The target is a helix-turn-helix domain-containing protein from Bacillaceae.

Target sequence: MNNKDREIEYHTSNALNLTNDLINNLNHDPKRKIAIAIKNAMHSHDLSIRKLADKIEDTSHPQIIRITNRSNYNIDTLIKVLNALNLEIEIKPKI

Starting minibinder: SERIRYTFENGAPPFTMIRLSDTLWRVVVEDPEDLKAFAEANDLSLDKMGGIFLAFVLAEAGLAGRGMTVRARLEERPDSIRYTFRLN

Here is the predicted structure of the unmutated complex.
């Protein structure tokens, strides 16, 4: 077994509960719309995350993954990704 | 062996489920950094992500709702992360 490979034991009741909690959290995540729009635009442009990173100067594959997975990311990185995909953001007041 | 591709509108990483036998199932994530970032964003370890994948395997295997213990092998590679589940 190398340093990363390992055996894990799961109890099925815990697996179901964890999955349900994750699904609920994802459905209420306000970053979700941004991630979906980017993934849809990447599909429309026939771009993988690696190909997209190659198109954007000073942006790496992990930085783009953080955006698509709604992790913490730099707003400047988001703007570069949006520009590469011909997307823009609009700031408007809530009513 | 049968293969099922899972993709998600909610931003979860896509994965492939492979039925190697009735009792041996595998989940492959072809973008390890995607999985790691997703796990981090949701306060999950790669070990706990295996529980997420197991829930999908149990549903496909017709074993949803059974109380059981499942052993798995997690294998990290540069081009993929694999979870192999033994259902017996």
């Amino acid at each position: 077994m190398n340093n990363k490979d390992r055996e894990i034991e799961y109890h099925t009741s815990n697996a179901l509960n964890l999955t349900n909690d994750l699904i609920n959290n994802l459905n209420h995540d306000p970053k979700r719309k941004i991630a979906i729009a980017i993934k849809n635009a990447m599909h429309s442009h026939d771009l993988s995350i690696r190909k997209l990173a190659d198109k954007i100067e000073d942006t790496s594959h992990p930085q783009i993954i953080r955006i698509t997975n709604r992790s913490n990311y730099n707003i400047d990185t988001l703007i570069k990704v949006l520009n590469a995909l011909n997307l823009e953001i609009e700031i408007k007041p809530k009513i | 062996s049968e293969r099922i591709r899972y993709t998600f509108e909610n931003g979860a990483p896509p994965f492939t489920m492979i039925r190697l036998s009735d009792t041996l199932w595998r989940v492959v994530v072809e973008d390890p950094e995607d999985l790691k970032a997703f796990a981090e964003a949701n306060d999950l370890s790669l070990d706990k992500m295996g529980g997420i994948f197991l829930a999908f395997v149990l549903a496909e295997a017709g074993l949803a709702g059974r109380g059981m213990t499942v052993r798995a092998r997690l294998e990290e590679r540069p081009d993929s992360i694999r979870y192999t589940f033994r259902l017996n």

All structures and outcomes here are model predictions, and none has been tested in an experiment.

## Tryptophan at 72

Is changing the binder's alanine 72 to tryptophan worth prioritizing? No, predicted binding falls sharply. Ala72 sits in a binder strand, pairing its backbone with the target's Ile8 and resting against Tyr10. With tryptophan, no reliable bound structure emerges, probably because the large ring cannot fit where the strands meet. The starting design remains the incumbent, the best so far.

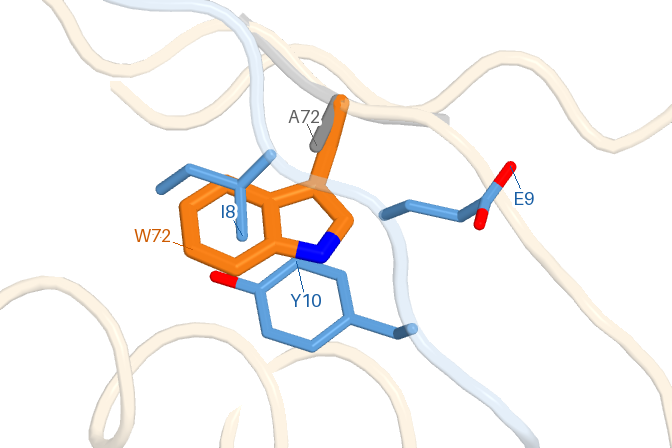
Alanine 72 to tryptophan on the earlier pose, with the old side chain gray, the new one orange, and target Ile8, Glu9 and Tyr10 blue. Throughout, dashed lines are the polar contacts of just the one model drawn; a bond that most other predictions lack is treated as absent in the text.

## Leucine at 42

Does binding go down after changing asparagine 42 to leucine? Yes, it is predicted to drop. In the binder's first helix, Asn42 lies against the target's Leu22, and leucine reaches Arg32 and Ile36 as well. Other contacts rearrange, though: the binder loses hydrogen bonds to target Arg70 and Asn69, and its Phe38 trades Leu26 for Ile36. The extra hydrophobic contact apparently does not cover those losses.

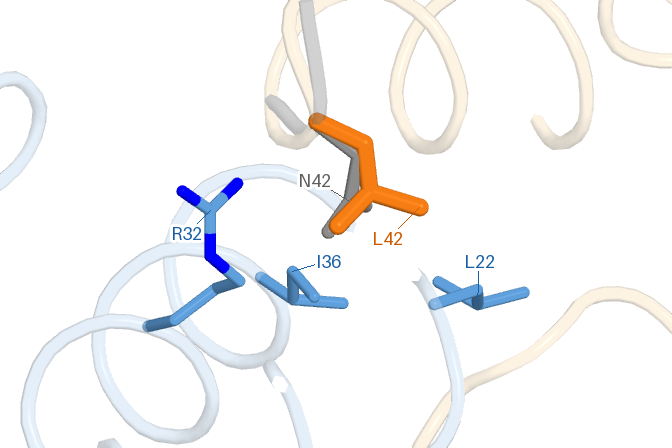
Asparagine 42 to leucine near target Leu22, Arg32 and Ile36, with the old binder laid onto the new pose.

## Lysine at 68

Which way does affinity move with methionine 68 to lysine? Upward, the prediction says. This binder loop residue keeps its backbone hydrogen bonds to the target's Thr12 but stops packing against it. Nearby, binder Arg66 and Thr69 lose hydrogen bonds to target Thr12 and His11, so the contacts do not explain the gain. This candidate becomes the incumbent.

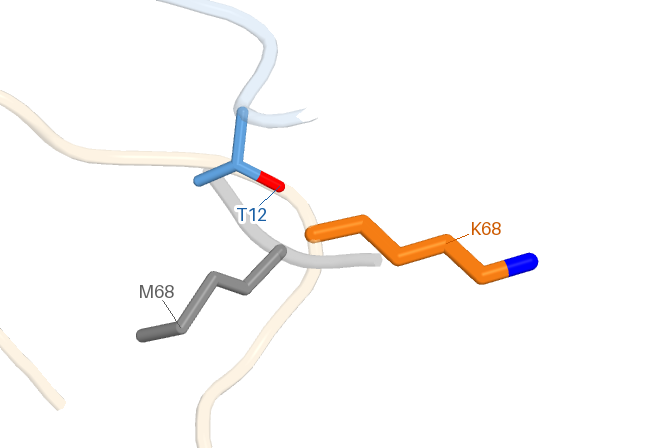
Methionine 68 to lysine beside target Thr12.

## Methionine at 72

What change in binding comes with alanine 72 to methionine? A steep predicted decline, with no dependable model of the complex. Methionine is slimmer and more flexible than tryptophan, yet fares just as poorly. Together they suggest that the binder has little spare room where its strand meets the target's Ile8 and Tyr10.

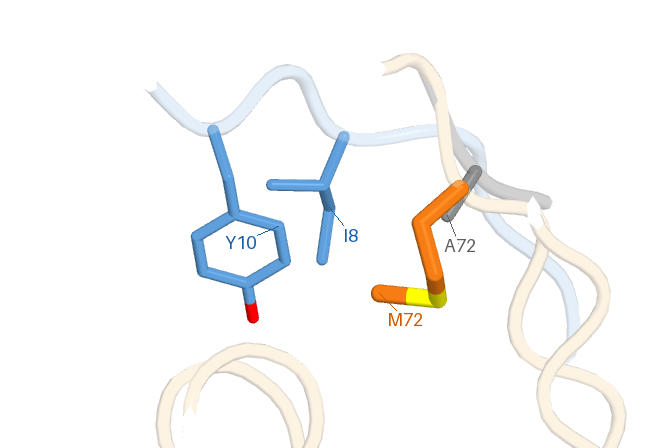
Alanine 72 to methionine beside target Ile8 and Tyr10.

## Glutamine at 76

Is binding diminished by changing glutamate 76 to glutamine? No, it is predicted to hold. Further along the same binder strand, neutral glutamine gives up the salt bridge to the target's Arg6. It still touches Lys4, keeps the backbone hydrogen bond to Asp5, and adds a hydrogen bond to Lys4's backbone. The charge looks dispensable, but with no gain, the incumbent stays.

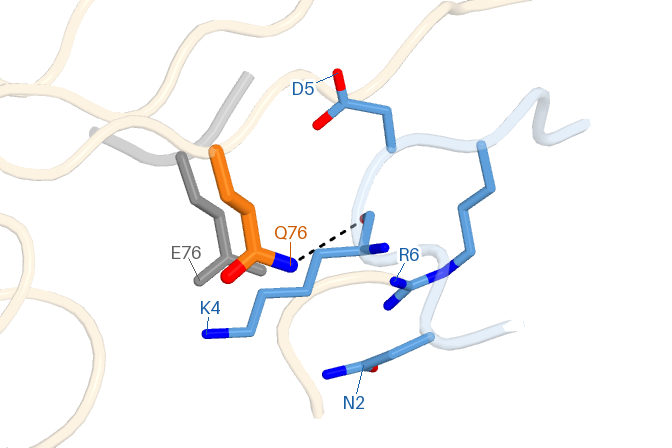
Glutamate 76 to glutamine near target Asn2, Lys4, Asp5 and Arg6.

## Tryptophan at 73

Should arginine 73 to tryptophan take priority? There is no particular reason, as predicted binding hardly changes. From the binder's strand, Arg73 forms salt bridges with the target's Asp5 and Glu7, whereas tryptophan lies across Asp5, Arg6 and Glu7. Binder Arg71 picks up a salt bridge to Glu7, which may compensate. The edit is left behind.

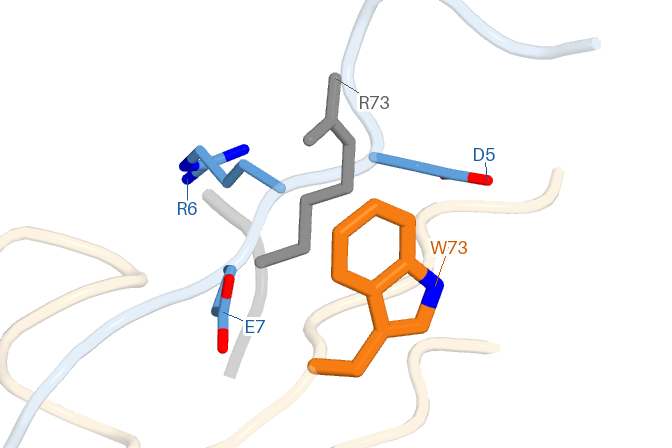
Arginine 73 to tryptophan against target Asp5, Arg6 and Glu7.

## Histidine at 11

Does binding drop after changing glycine 11 to histidine? No, the prediction stays level. In this binder loop, glycine only grazes the target. Histidine nestles against target Leu26, Arg32 and Arg70, and hydrogen bonds to Arg70 and, through its backbone, to Lys39. Binder Leu54 meanwhile loses touch with target Ala15. More contacts need not make a better design, and the incumbent keeps its glycine.

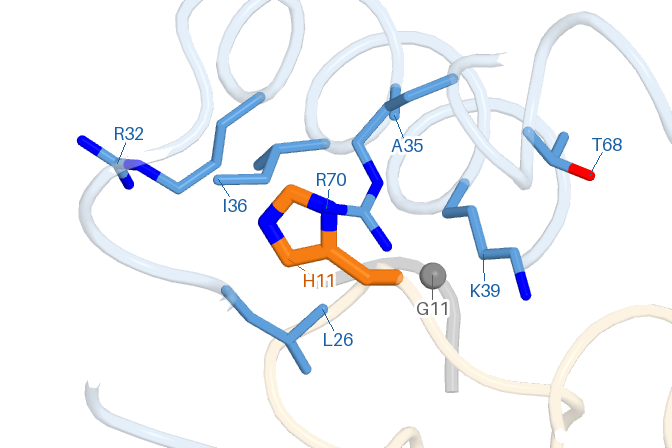
Glycine 11 to histidine among target residues including Leu26, Arg32, Lys39 and Arg70.

## Aspartate at 46

Where does affinity go with leucine 46 to aspartate? Far downward in the prediction, which no longer yields a trustworthy complex. Leu46, in the binder's second helix, just brushes the target's Arg6, so an acid might seem a natural partner. One plausible reading is that leucine supports the binder's own hydrophobic packing, a job that a charged side chain does badly.

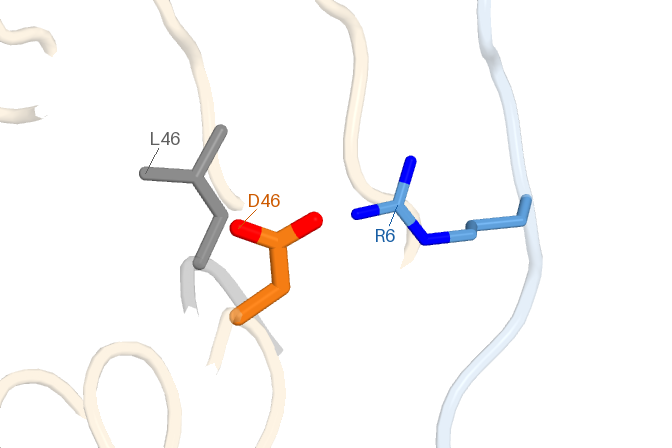
Leucine 46 to aspartate near target Arg6, laid onto the earlier pose.

## Tryptophan at 76

What change in binding follows glutamate 76 to tryptophan? Essentially none is predicted. The ring lies against the target's Asn3 and Lys4, the Arg6 salt bridge goes, and the backbone hydrogen bond to Asp5 survives. Acidic, neutral and aromatic side chains all perform similarly, suggesting that the backbone matters more at this binder position. The incumbent keeps Glu76.

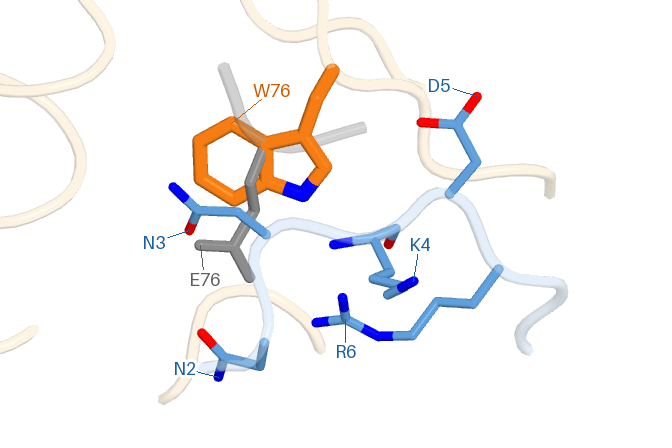
Glutamate 76 to tryptophan beside target residues Asn2 through Arg6.

## Threonine at 63

Does changing leucine 63 to threonine diminish binding? No, modelled binding is about the same. Leu63 reaches from a binder loop to the target's Leu16, while the shorter, more polar threonine makes no lasting contact. That hydrophobic touch seems to contribute little, and the incumbent is unchanged.

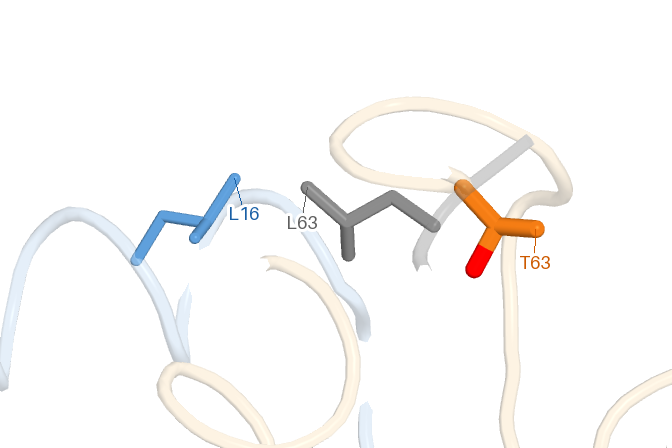
Leucine 63 to threonine near target Leu16.

## Aspartate at 68

Does lysine 68 to aspartate deserve priority? Not especially, since predicted binding stays about where it is. Reversing the charge leaves this binder residue's backbone hydrogen bonds to the target's Thr12 intact. The earlier gain with lysine is therefore unlikely to come from its positive charge. Lys68 stays in the incumbent.

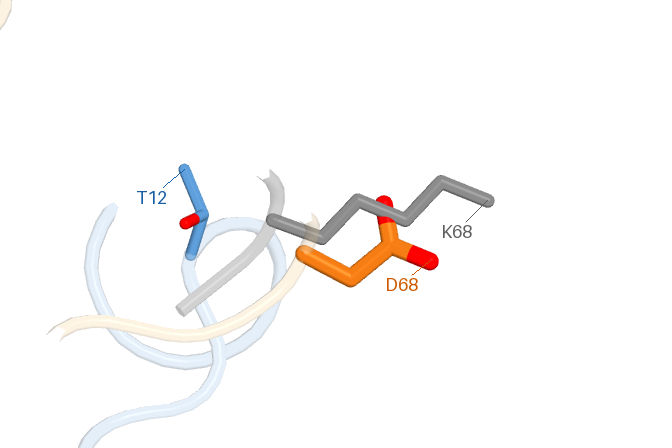
Lysine 68 to aspartate beside target Thr12.

## Arginine at 41

Does binding fall after changing alanine 41 to arginine? Yes, the predicted fall is large. Ala41, in the binder's first helix, sits against the target's Ser71. Arginine finds no stable partner, and the binder shifts: its Phe38 leaves target Leu22 and Leu26, and its Leu44 leaves Leu22. New contacts with target Ile23, Lys39 and Arg70 do not rescue it. A long, charged side chain probably cannot fit the original arrangement.

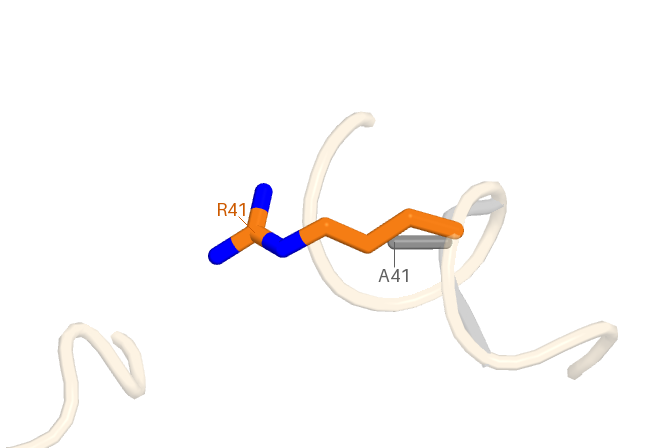
Alanine 41 to arginine, with the old binder laid onto the new pose and no target residue near enough to draw.

## Methionine at 38

In which direction does phenylalanine 38 to methionine move affinity? Sharply downward, by prediction. Phe38 extends from the binder's first helix onto the target's Leu22 and Leu26. Methionine keeps no consistent contact, the binder changes position, and its Ile52 loses target Thr19. Hydrophobicity alone seems insufficient here; the broad, rigid ring probably helps seat the helix.

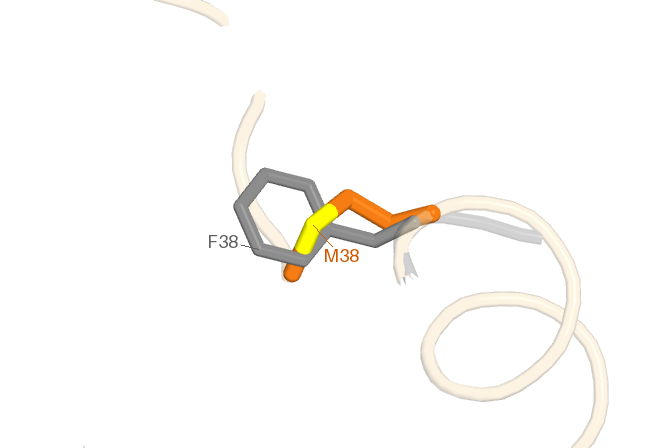
Phenylalanine 38 to methionine, with the old binder laid onto the new pose and no target residue within drawing range.

## Serine at 34

How does binding change with aspartate 34 to serine? It is predicted to weaken. Asp34, also in the binder's first helix, hydrogen bonds to the target's Asn69, while serine bonds to Asn40 instead. Binder Glu33 gains a contact with target His43, and Phe38 with Ile36. As with leucine at 42, losing the Asn69 bond and reaching Ile36 accompanies a poorer result, perhaps because the helix sits less well.

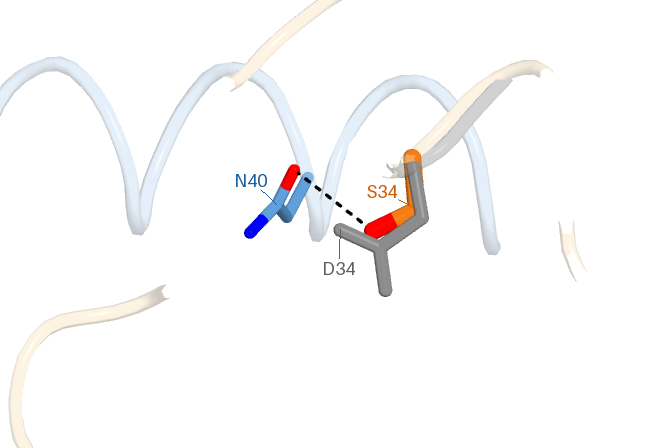
Aspartate 34 to serine near target Asn40, with the old binder laid onto the new pose.

## Alanine at 50

Is binding reduced by changing glycine 50 to alanine? Yes, predicted binding drops heavily, and no convincing bound structure remains. Gly50 lies in the binder's second helix, in faint contact with the target's Tyr10. Alanine normally suits a helix, so space is the likely problem: even one methyl group may crowd the tyrosine or the binder's own packing.

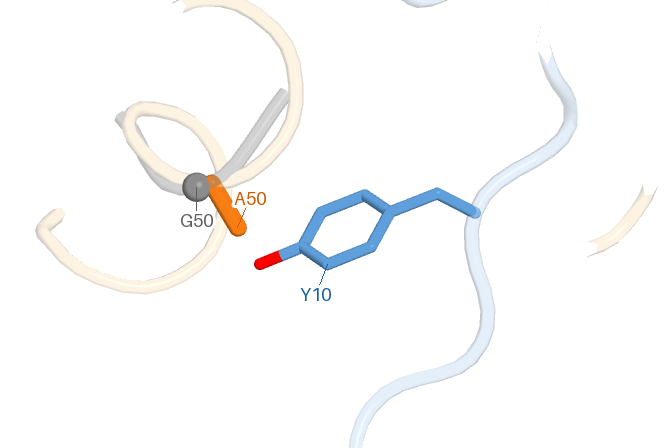
Glycine 50 to alanine beside target Tyr10, laid onto the earlier pose.

## Aspartate at 14

Should proline 14 to aspartate be prioritized? Yes, predicted binding rises. In its binder loop, proline has no regular contact with the target. Aspartate forms a salt bridge with target Lys39, and both touches and hydrogen bonds to His43. Binder Thr7, Asn10 and Glu33 also gain contacts, with target His43, Leu26 and His61 respectively, although Leu54 loses Ala15. The acid seems well matched to this basic, polar patch. This candidate becomes the incumbent, carrying Lys68 and Asp14.

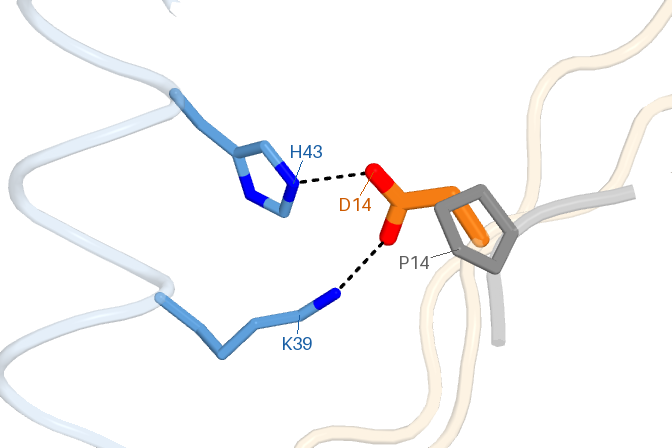
Proline 14 to aspartate beside target Lys39 and His43.

## Phenylalanine at 12

Does binding go down with alanine 12 to phenylalanine? Yes, and by a large predicted margin. In the same binder loop, Ala12 makes a backbone hydrogen bond to the target's Lys39. Phenylalanine settles on Leu22 and Leu26 instead, while binder Asp14 loses its bonds to Lys39 and His43, and Thr7 also leaves His43. The ring appears to draw the loop away from its polar partners.

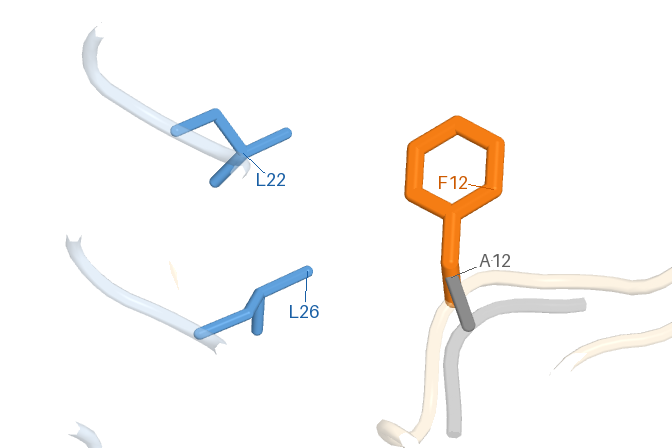
Alanine 12 to phenylalanine against target Leu22 and Leu26.

## Methionine at 68

Which way does affinity move with lysine 68 to methionine? It stays put in the prediction. Restoring the binder's original residue brings back packing against the target's Thr12 and preserves the backbone hydrogen bonds. With Asp14 present, lysine's earlier advantage is no longer evident, so it may depend on context or be less solid than it looked. The incumbent retains Lys68.

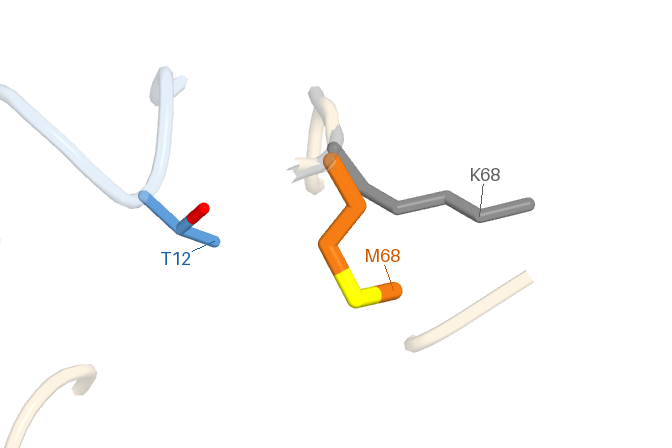
Lysine 68 to methionine beside target Thr12.

## Serine at 7

What change in binding results from threonine 7 to serine? No appreciable change is predicted. Thr7, in a binder loop, leans on the target's His43. Serine lacks its methyl group and only skims Lys39 and His43. That bit of packing appears minor, and the incumbent stands.

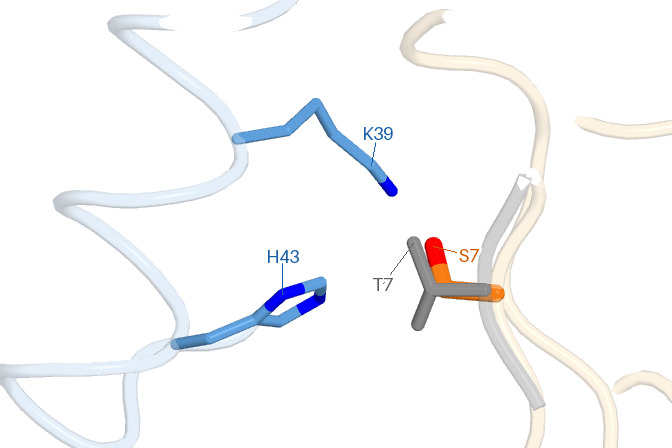
Threonine 7 to serine near target Lys39 and His43.

## What this target wants

The best design combines methionine 68 to lysine with proline 14 to aspartate. It is predicted to bind far better than the starting design, with a confidently modelled interface.

Final sequence: SERIRYTFENGAPDFTMIRLSDTLWRVVVEDPEDLKAFAEANDLSLDKMGGIFLAFVLAEAGLAGRGKTVRARLEERPDSIRYTFRLN

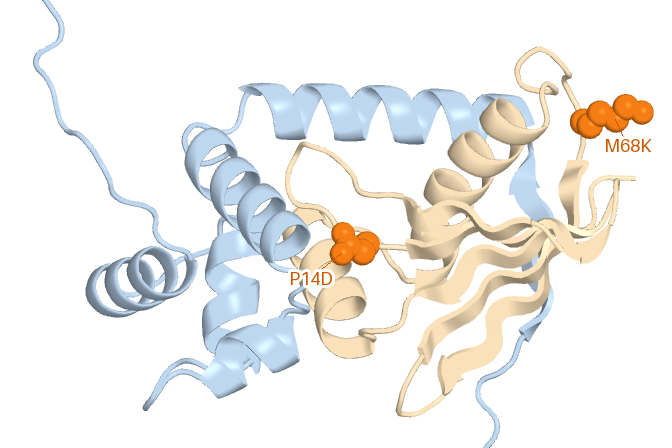
The final complex, with the target pale blue, the binder pale orange, and the changed side chains as orange spheres.

The predictions favor a binder that pairs backbone to backbone with the target from Arg6 to Thr12, using binder positions 68, 70, 72 and 74. Side chains can vary at 68, 73 and 76, but binder Ala72 and Gly50, both near the target's Tyr10, should stay small.

On the target's helical surface, they favor hydrophobic cover for Leu18, Thr19, Leu22 and Leu26, supplied by binder Phe38, Leu44, Ile52 and Ala55. Position 38 does better with its aromatic ring, and binder Asp34, Ala41, Asn42 and Leu46 each outperform the one substitute tried. At the target's Lys39 and His43, the preference is for an acid at binder position 14, with a small residue at 12.

The edits to avoid, on these predictions, add bulk in tight spots, put a charge at binder position 41 or 46, or gain hydrophobic contact at the cost of existing hydrogen bonds and salt bridges around the target's Lys39, His43, Asn69 and Arg70.